Researcher: The target is a bacterial cytochrome c, with this sequence: MKNKPLKLTARSVAFGITVILTVFSNSSWAEKDNRVAVVLDDENRAFVLHEMRQNVSGLQQAITALSKDDMKGVASALRPLGMQSMASVPPTLMSSVPGGFMQIGMPNHLAFDKIADAAEKGASTKDILSSLGMAMNRCVACHAAYRIESK

The starting minibinder is: MSRGDLRRMAERLLRLLREFFAQPDPDEEALEELIRELEEYIRAVEKRRRRNPDEPPDEEEENLYEYFKFMLEELRAMLEEMR

Structure prediction before any mutation:
């Protein structure tokens, strides 16, 4: 009588691999995000995300200018991050954000203008770097406390 | 003053603030006028809340009230630096 059980062993191994892959596919590693949700419509969300990209670009340009002792370049990089950026705020944004979100973010616009002023008045590279570090603490605090969600 | 009237005042203030932020070197008189209009709005909101304690603000009204209170203090500080 000939060997019947060899094919069942190969099928059992293939079945076990499929079950393992299915278990991993059903597992979620996403940690619950406990940050406060700021729910924004498309226009308000686009403005906030644009400001975040502008902050990265402006800070990069300011640091590059500092490396060259170019204080006019520092000011030119930071002014767009200042209060003039609020001239383009969508009409419903401030009614859509909680006070705590605004109270962290708004002082950075003022701080970037003051740093630009200091650069134009001949502040040292060390002083400019110190002031940028202090302003960026607000970036850290906001990103630890809030997340942006789509309406 | 009605909620509708206060909403229209808030929309005006939002426009005035955007116009103020657009100016590279705003003058002291423009800043003083903006401060007066913020004070008027805040007084009107607070007066309405005292007269209508059974009508709490909605989330948008509260967010705007907090924003305008914050901006009033910042603009007052700016005015002091100019003087």
């Amino acid at each position: 009588m000939k060997n019947k059980p060899l094919k069942l062993t190969a099928r059992s191994v293939a079945f076990g691999i499929t079950v393992i892959l299915t278990v991993f596919s059903n597992s979620s590693w996403a940690e619950k995000d406990n940050r406060v949700a700021v729910v924004l419509d498309d226009e308000n969300r686009a403005f906030v995300l644009h400001e975040m990209r502008q902050n990265v670009s402006g800070l990069q340009q300011a640091i590059t200018a500092l490396s060259k002792d170019d204080m006019k370049g520092v000011a030119s990089a930071l002014r767009p991050l200042g209060m003039q950026s609020m001239a383009s705020v969508p009409p419903t944004l401030m009614s859509s954000v909680p006070g705590g979100f605004m109270q962290i973010g708004m002082p950075n616009h003022l701080a970037f203008d003051k740093i630009a002023d200091a650069a134009e008045k001949g502040a040292s590279t060390k002083d400019i770097l110190s002031s940028l570090g202090m302003a960026m603490n607000r970036c850290v605090a906001c990103h630890a406390a809030y997340r942006i969600e789509s309406k | 003053m009605s909620r509708g009237d206060l909403r229209r005042m808030a929309e005006r203030l939002l426009r005035l603030l955007r116009e103020f932020f657009a100016q590279p070197d705003p003058d002291e008189e423009a800043l003083e006028e903006l401060i007066r209009e913020l004070e008027e709005y805040i007084r009107a909101v607070e007066k309405r809340r005292r007269r209508n304690p059974d009508e709490p603000p909605d989330e948008e009204e509260e967010n705007l009230y907090e924003y305008f209170k914050f901006m009033l203090e910042e603009l007052r500080a700016m005015l002091e630096e100019m003087r």

Modeller: All structures and binding outcomes here are computer predictions, not measurements.

Researcher: What does F70I do? The binder's Phe70, on helix 3, lies against target Met102, Met106 and Pro107.

Modeller: Predicted binding is about the same, so the starting design remains the template, our best so far. Ile70 keeps target Met102 and Met106 and trades Pro107 for Gln103. This patch apparently accepts a branched hydrocarbon as readily as a ring.

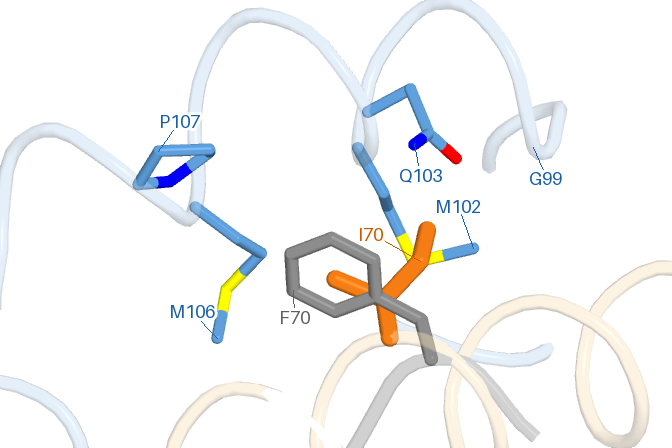
F70I beside target Met102, Gln103, Met106 and Pro107, with the old side chain gray, the new one orange and target residues blue. Dashes in these pictures mark polar contacts in a single prediction; the text counts only contacts that most of the models share.

Researcher: Suppose F70I comes with L14G, E60K and A77E. Binder Leu14 grazes target Pro91 and Met94, Glu60 touches target Ser95, and Ala77 has no steady partner.

Modeller: This mutant is predicted to bind better and becomes the template. Gly14 makes no lasting contact, Lys60 still meets target Ser95, and Ile70 sits as it does alone. Glu77 reaches target Leu110 and forms a salt bridge with Lys114. That charge pair is a plausible contributor, but the substitutions arrive together, so none can claim the gain.

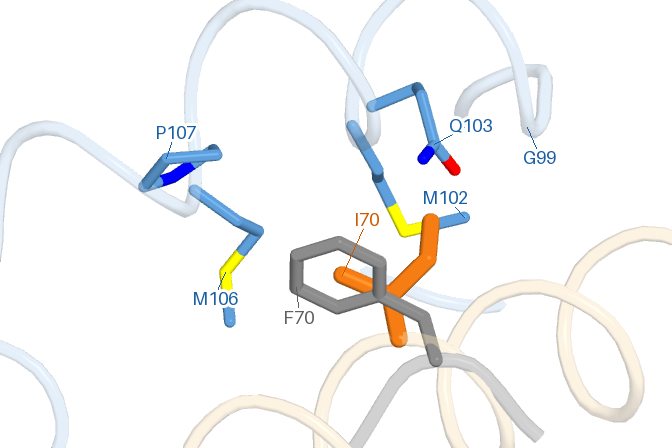
F70I in the combined mutant, near target Met102, Gln103, Met106 and Pro107.

Researcher: And F21V? Binder Phe21, on helix 1, rests on target Met83, Met86 and Ala87.

Modeller: It is expected to be a much weaker binder. Val21 touches the same residues, so contacts alone don't explain the drop. Valine probably fills this hydrophobic site less fully.

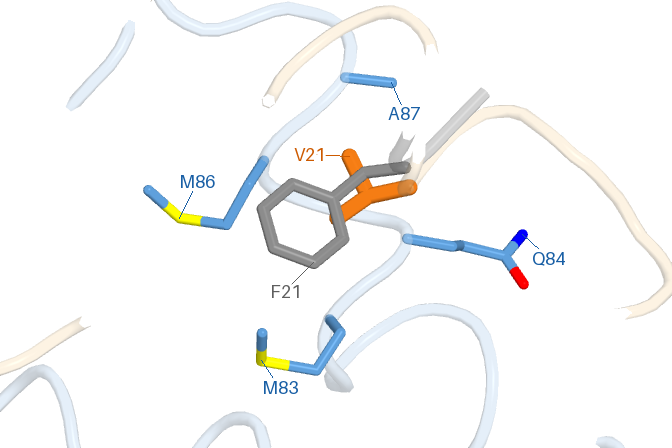
F21V next to target Met83, Met86 and Ala87.

Researcher: How about F21W, E59P, N63H and I70L? Besides Phe21 and Ile70, this changes binder Glu59, which has no stable contact, and Asn63, which hydrogen-bonds to the target backbone at Ser95 and Val97.

Modeller: It is predicted to bind far worse, with no reliable placement on the target. Tryptophan may crowd its site, proline may disturb helix 3, or histidine may miss the backbone bonds. These possibilities can't be separated.

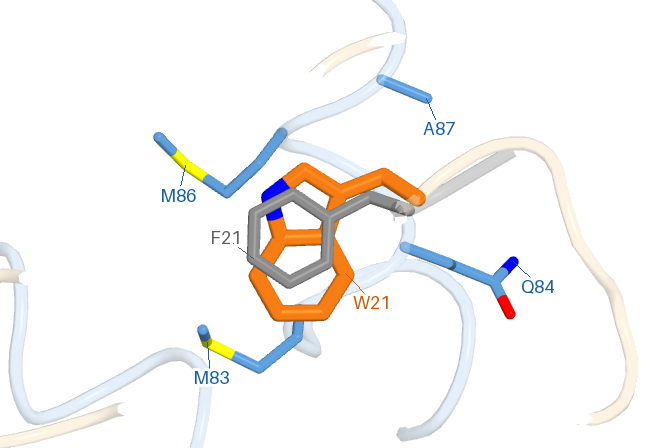
F21W overlaid on the template's pose, by target Met83, Met86 and Ala87.

Researcher: What about E66D? In the template, binder Glu66 touches target Gly99.

Modeller: Predicted binding hardly moves, and the template stays. Asp66 keeps that contact, and binder Tyr67 adds target Met86. Either acid seems long enough here.

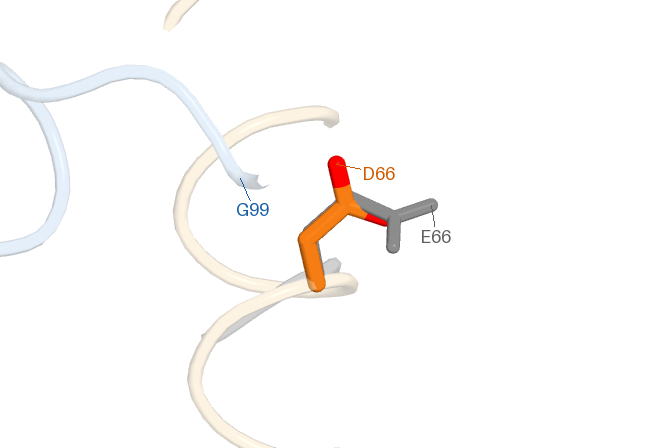
E66D beside target Gly99.

Researcher: Take Y67R, M71I, E74Q and L75I. Binder Tyr67 contacts target Met94, Met102 and Met106, and Met71 meets Met106. Binder Glu74 brushes target Met83, Met106, Pro107 and Leu110, while Leu75 skims Met83.

Modeller: A far weaker binder is expected, and its position is uncertain. Replacing an aromatic ring with a charged group among methionines is a likely cost, though the other substitutions may share the blame.

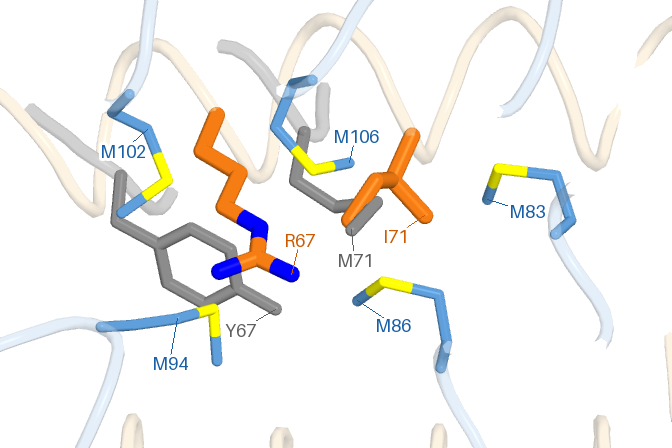
Y67R and M71I among target Met83, Met86, Met94, Met102 and Met106.

Researcher: What happens with E77F? Binder Glu77 touches target Leu110 and pairs with Lys114.

Modeller: The mutant is predicted to bind worse. Phe77 touches both residues but cannot form the salt bridge, and binder Glu81 loses its own bridge to target Lys114. New contacts from binder Tyr67, Met71 and Glu74 don't compensate, which suggests that charge pairing matters at this end.

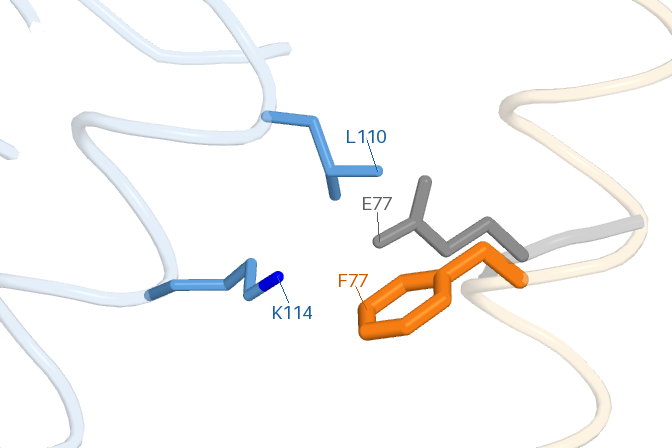
E77F against target Leu110 and Lys114.

Researcher: And N63D, L64M, L75N and E81L? Binder Asn63 bonds to the target backbone, Leu64 sits against target Met94 and Ser95, Leu75 skims Met83, and Glu81 pairs with Lys114.

Modeller: This one is predicted to bind much worse, without a dependable bound arrangement. Aspartate lacks asparagine's hydrogen-bond donor, and leucine cannot pair with lysine. Both ends of the interface may suffer, but no single cause is isolated.

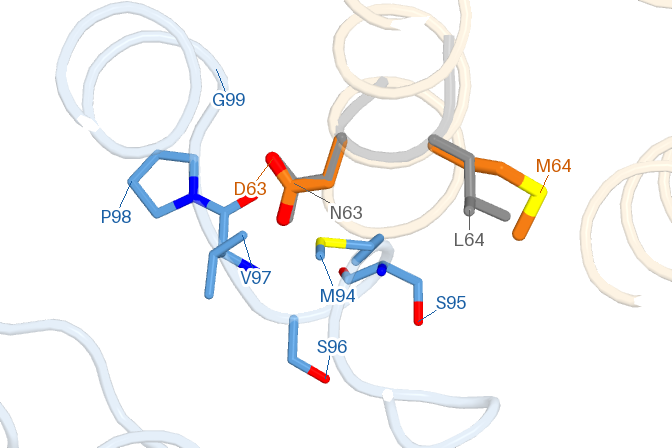
N63D and L64M laid onto the template's pose, along target Met94 to Gly99.

Researcher: Consider A22I, E66D, E77L and E81Y. Binder Ala22 lightly touches target Ala87, Glu66 meets Gly99, and Glu77 and Glu81 both pair with Lys114.

Modeller: It is expected to be a much weaker binder, and no convincing complex emerges. E66D is tolerated alone. Removing both partners of target Lys114 is a reasonable suspect, although the bulkier Ile22 could also contribute.

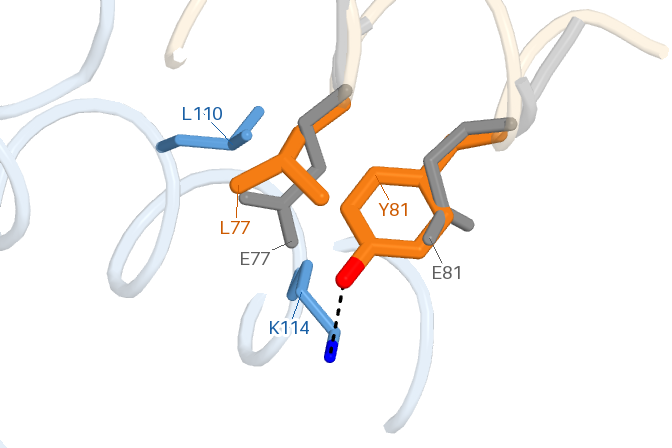
E77L and E81Y near target Leu110 and Lys114.

Researcher: What of E59V, L64E, I70T and E74W? Binder Glu59 has no regular partner, Leu64 meets target Met94 and Ser95, Ile70 meets Met102, Gln103 and Met106, and Glu74 brushes the patch around Leu110.

Modeller: The mutant is predicted to bind far worse and cannot be placed with confidence. Glu64 and Thr70 would bring polar groups against target methionines, and Trp74 may be too large. Any of these could be responsible.

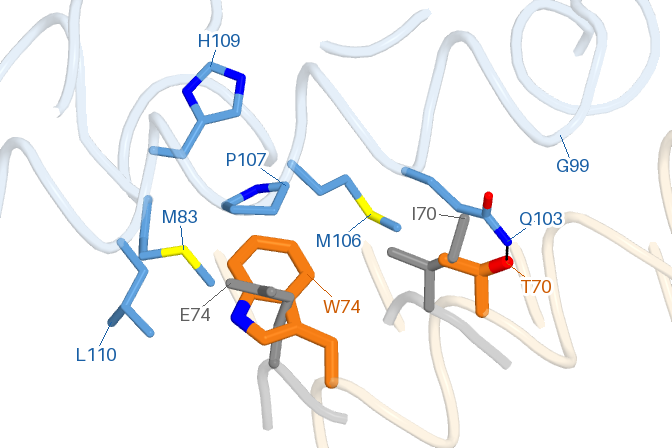
I70T and E74W by target Met83, Gln103, Met106, Pro107 and Leu110.

Researcher: Does A30Q matter? Binder Ala30, on helix 2, makes no sustained target contact.

Modeller: It is predicted to bind about as well, leaving the template in place. Gln30 also stays clear of the target, which probably explains the indifference.

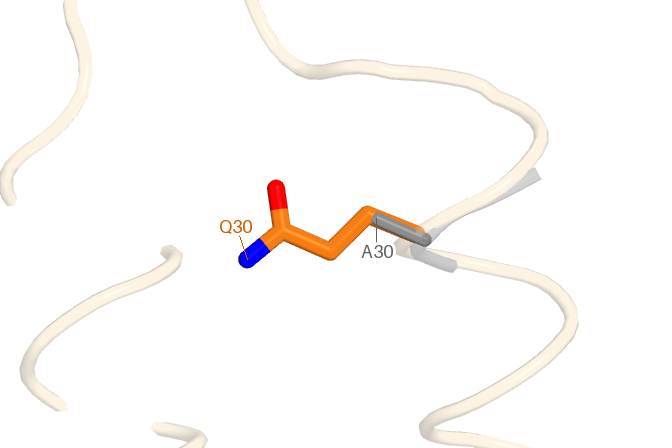
A30Q, with no target residue close enough to draw.

Researcher: Suppose F21V is combined with E61D, E66D and E74L. Binder Phe21 covers target Met83, Met86 and Ala87, Glu61 has no steady contact, Glu66 touches Gly99, and Glu74 only brushes its neighbours.

Modeller: Predicted binding is roughly unchanged, so the template stands. Val21 and Asp66 keep their positions' contacts, and Asp61 gains none. Leu74 settles against target Met83, Met106, Pro107 and Leu110, and binder Met71 gains Met83. Since F21V alone is so costly, something appears to offset it, possibly Leu74.

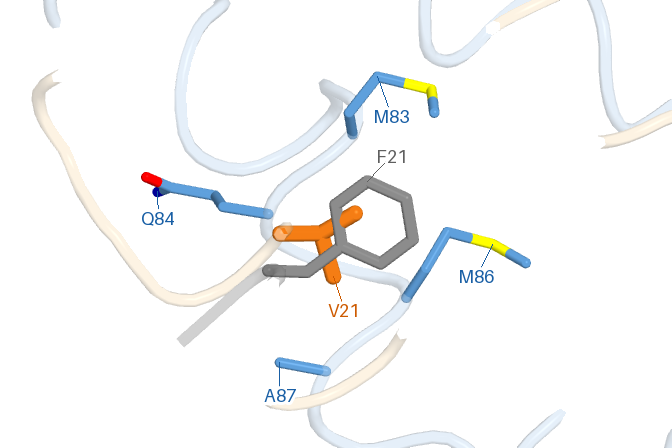
F21V in the combined mutant, beside target Met83, Met86 and Ala87.

Researcher: How does R18M fare? Binder Arg18, on helix 1, contacts target Ala87.

Modeller: A much weaker binder is expected, with no trustworthy docked position. That modest contact doesn't explain so large a loss. The positive charge or polar tip may matter.

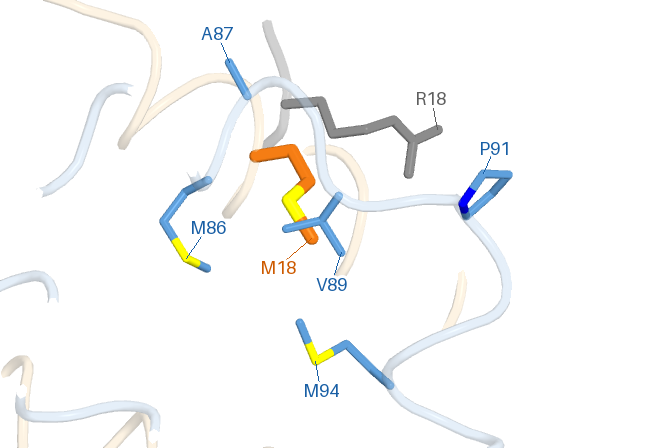
R18M near target Met86, Ala87, Val89, Pro91 and Met94.

Researcher: And A22E, where binder Ala22 just reaches target Ala87?

Modeller: It is predicted to bind worse. Glu22 still only grazes target Ala87, while binder Tyr67 gains target Met86 and Glu74 gains Leu110. The contacts offer no clear cause, though an acid may be unwelcome beside this nonpolar spot.

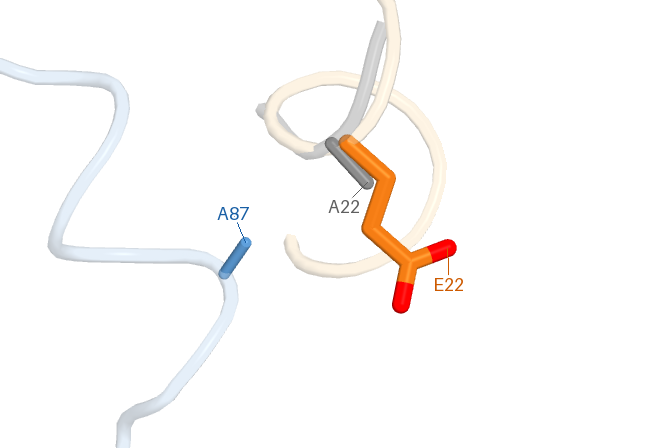
A22E next to target Ala87.

Researcher: What does E74L do alone? Binder Glu74 has only glancing contact with target Met83, Met106, Pro107 and Leu110.

Modeller: This mutant is expected to be a stronger binder and becomes the template. Leu74 nestles against target Met83, Met106 and Leu110, and binder Met71 also reaches Met83. Leucine probably buries a greasy patch that a carboxylate suits poorly. This supports the idea that it offsets F21V in the earlier combination.

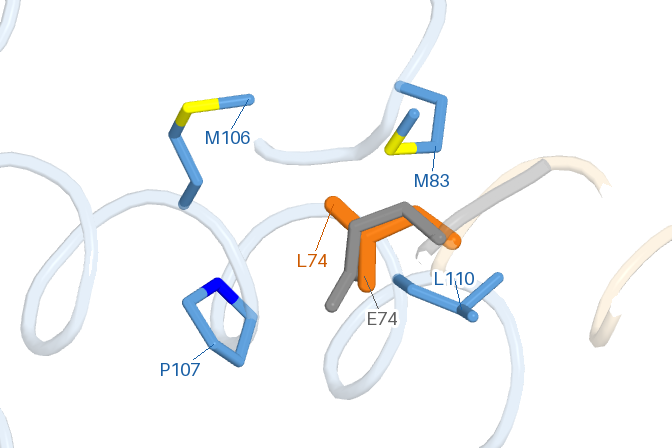
E74L among target Met83, Met106, Pro107 and Leu110.

Researcher: What about R18K? In this template, binder Arg18 touches target Ala87 and Pro91.

Modeller: It is predicted to bind much the same, so Arg18 stays. Lys18 keeps target Ala87 but loses Pro91. Set against R18M, which is made on the previous template, this suggests that positive charge matters more than arginine's shape.

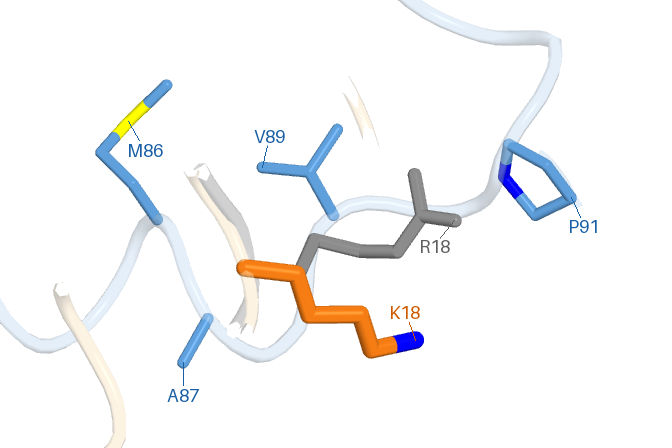
R18K near target Met86, Ala87, Val89 and Pro91.

Researcher: Which design is best overall?

Modeller: The one carrying L14G, E60K, F70I, E74L and A77E. It is predicted to bind far better than the start, with a confidently modelled interface. Its sequence is: MSRGDLRRMAERLGRLLREFFAQPDPDEEALEELIRELEEYIRAVEKRRRRNPDEPPDEKEENLYEYFKIMLELLREMLEEMR

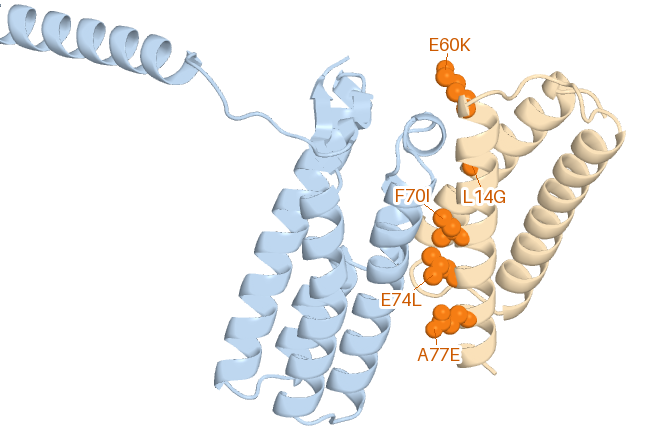
The final complex, with the target pale blue, the binder pale orange and side chains that differ from the start as orange spheres.

Researcher: So what does this target want from a binder?

Modeller: The predictions favor hydrophobic side chains over its methionine-rich surface. On binder helix 3, Leu64, Tyr67, Ile70, Met71, Leu74 and Met78 cover target Met83, Met94, Met102, Met106 and Leu110. Leucine at 74 has the most direct support, and 70 accepts isoleucine or phenylalanine. On helix 1, the predictions favor phenylalanine at 21, arginine or lysine at 18, and alanine at 22.

Polar contacts flank that core. Binder Asn63 hydrogen-bonds to the target backbone at Ser95 and Val97, though it is never changed alone. Acids at binder positions 77 and 81 pair with target Lys114, although Glu81 also lies near the like-charged target Asp117.

The predictions argue against shrinking Phe21 to valine, putting methionine at 18 or glutamate at 22, and giving up the salt bridges. Polar groups in the hydrophobic core also look unfavorable, though apart from position 74 that evidence comes from combined substitutions.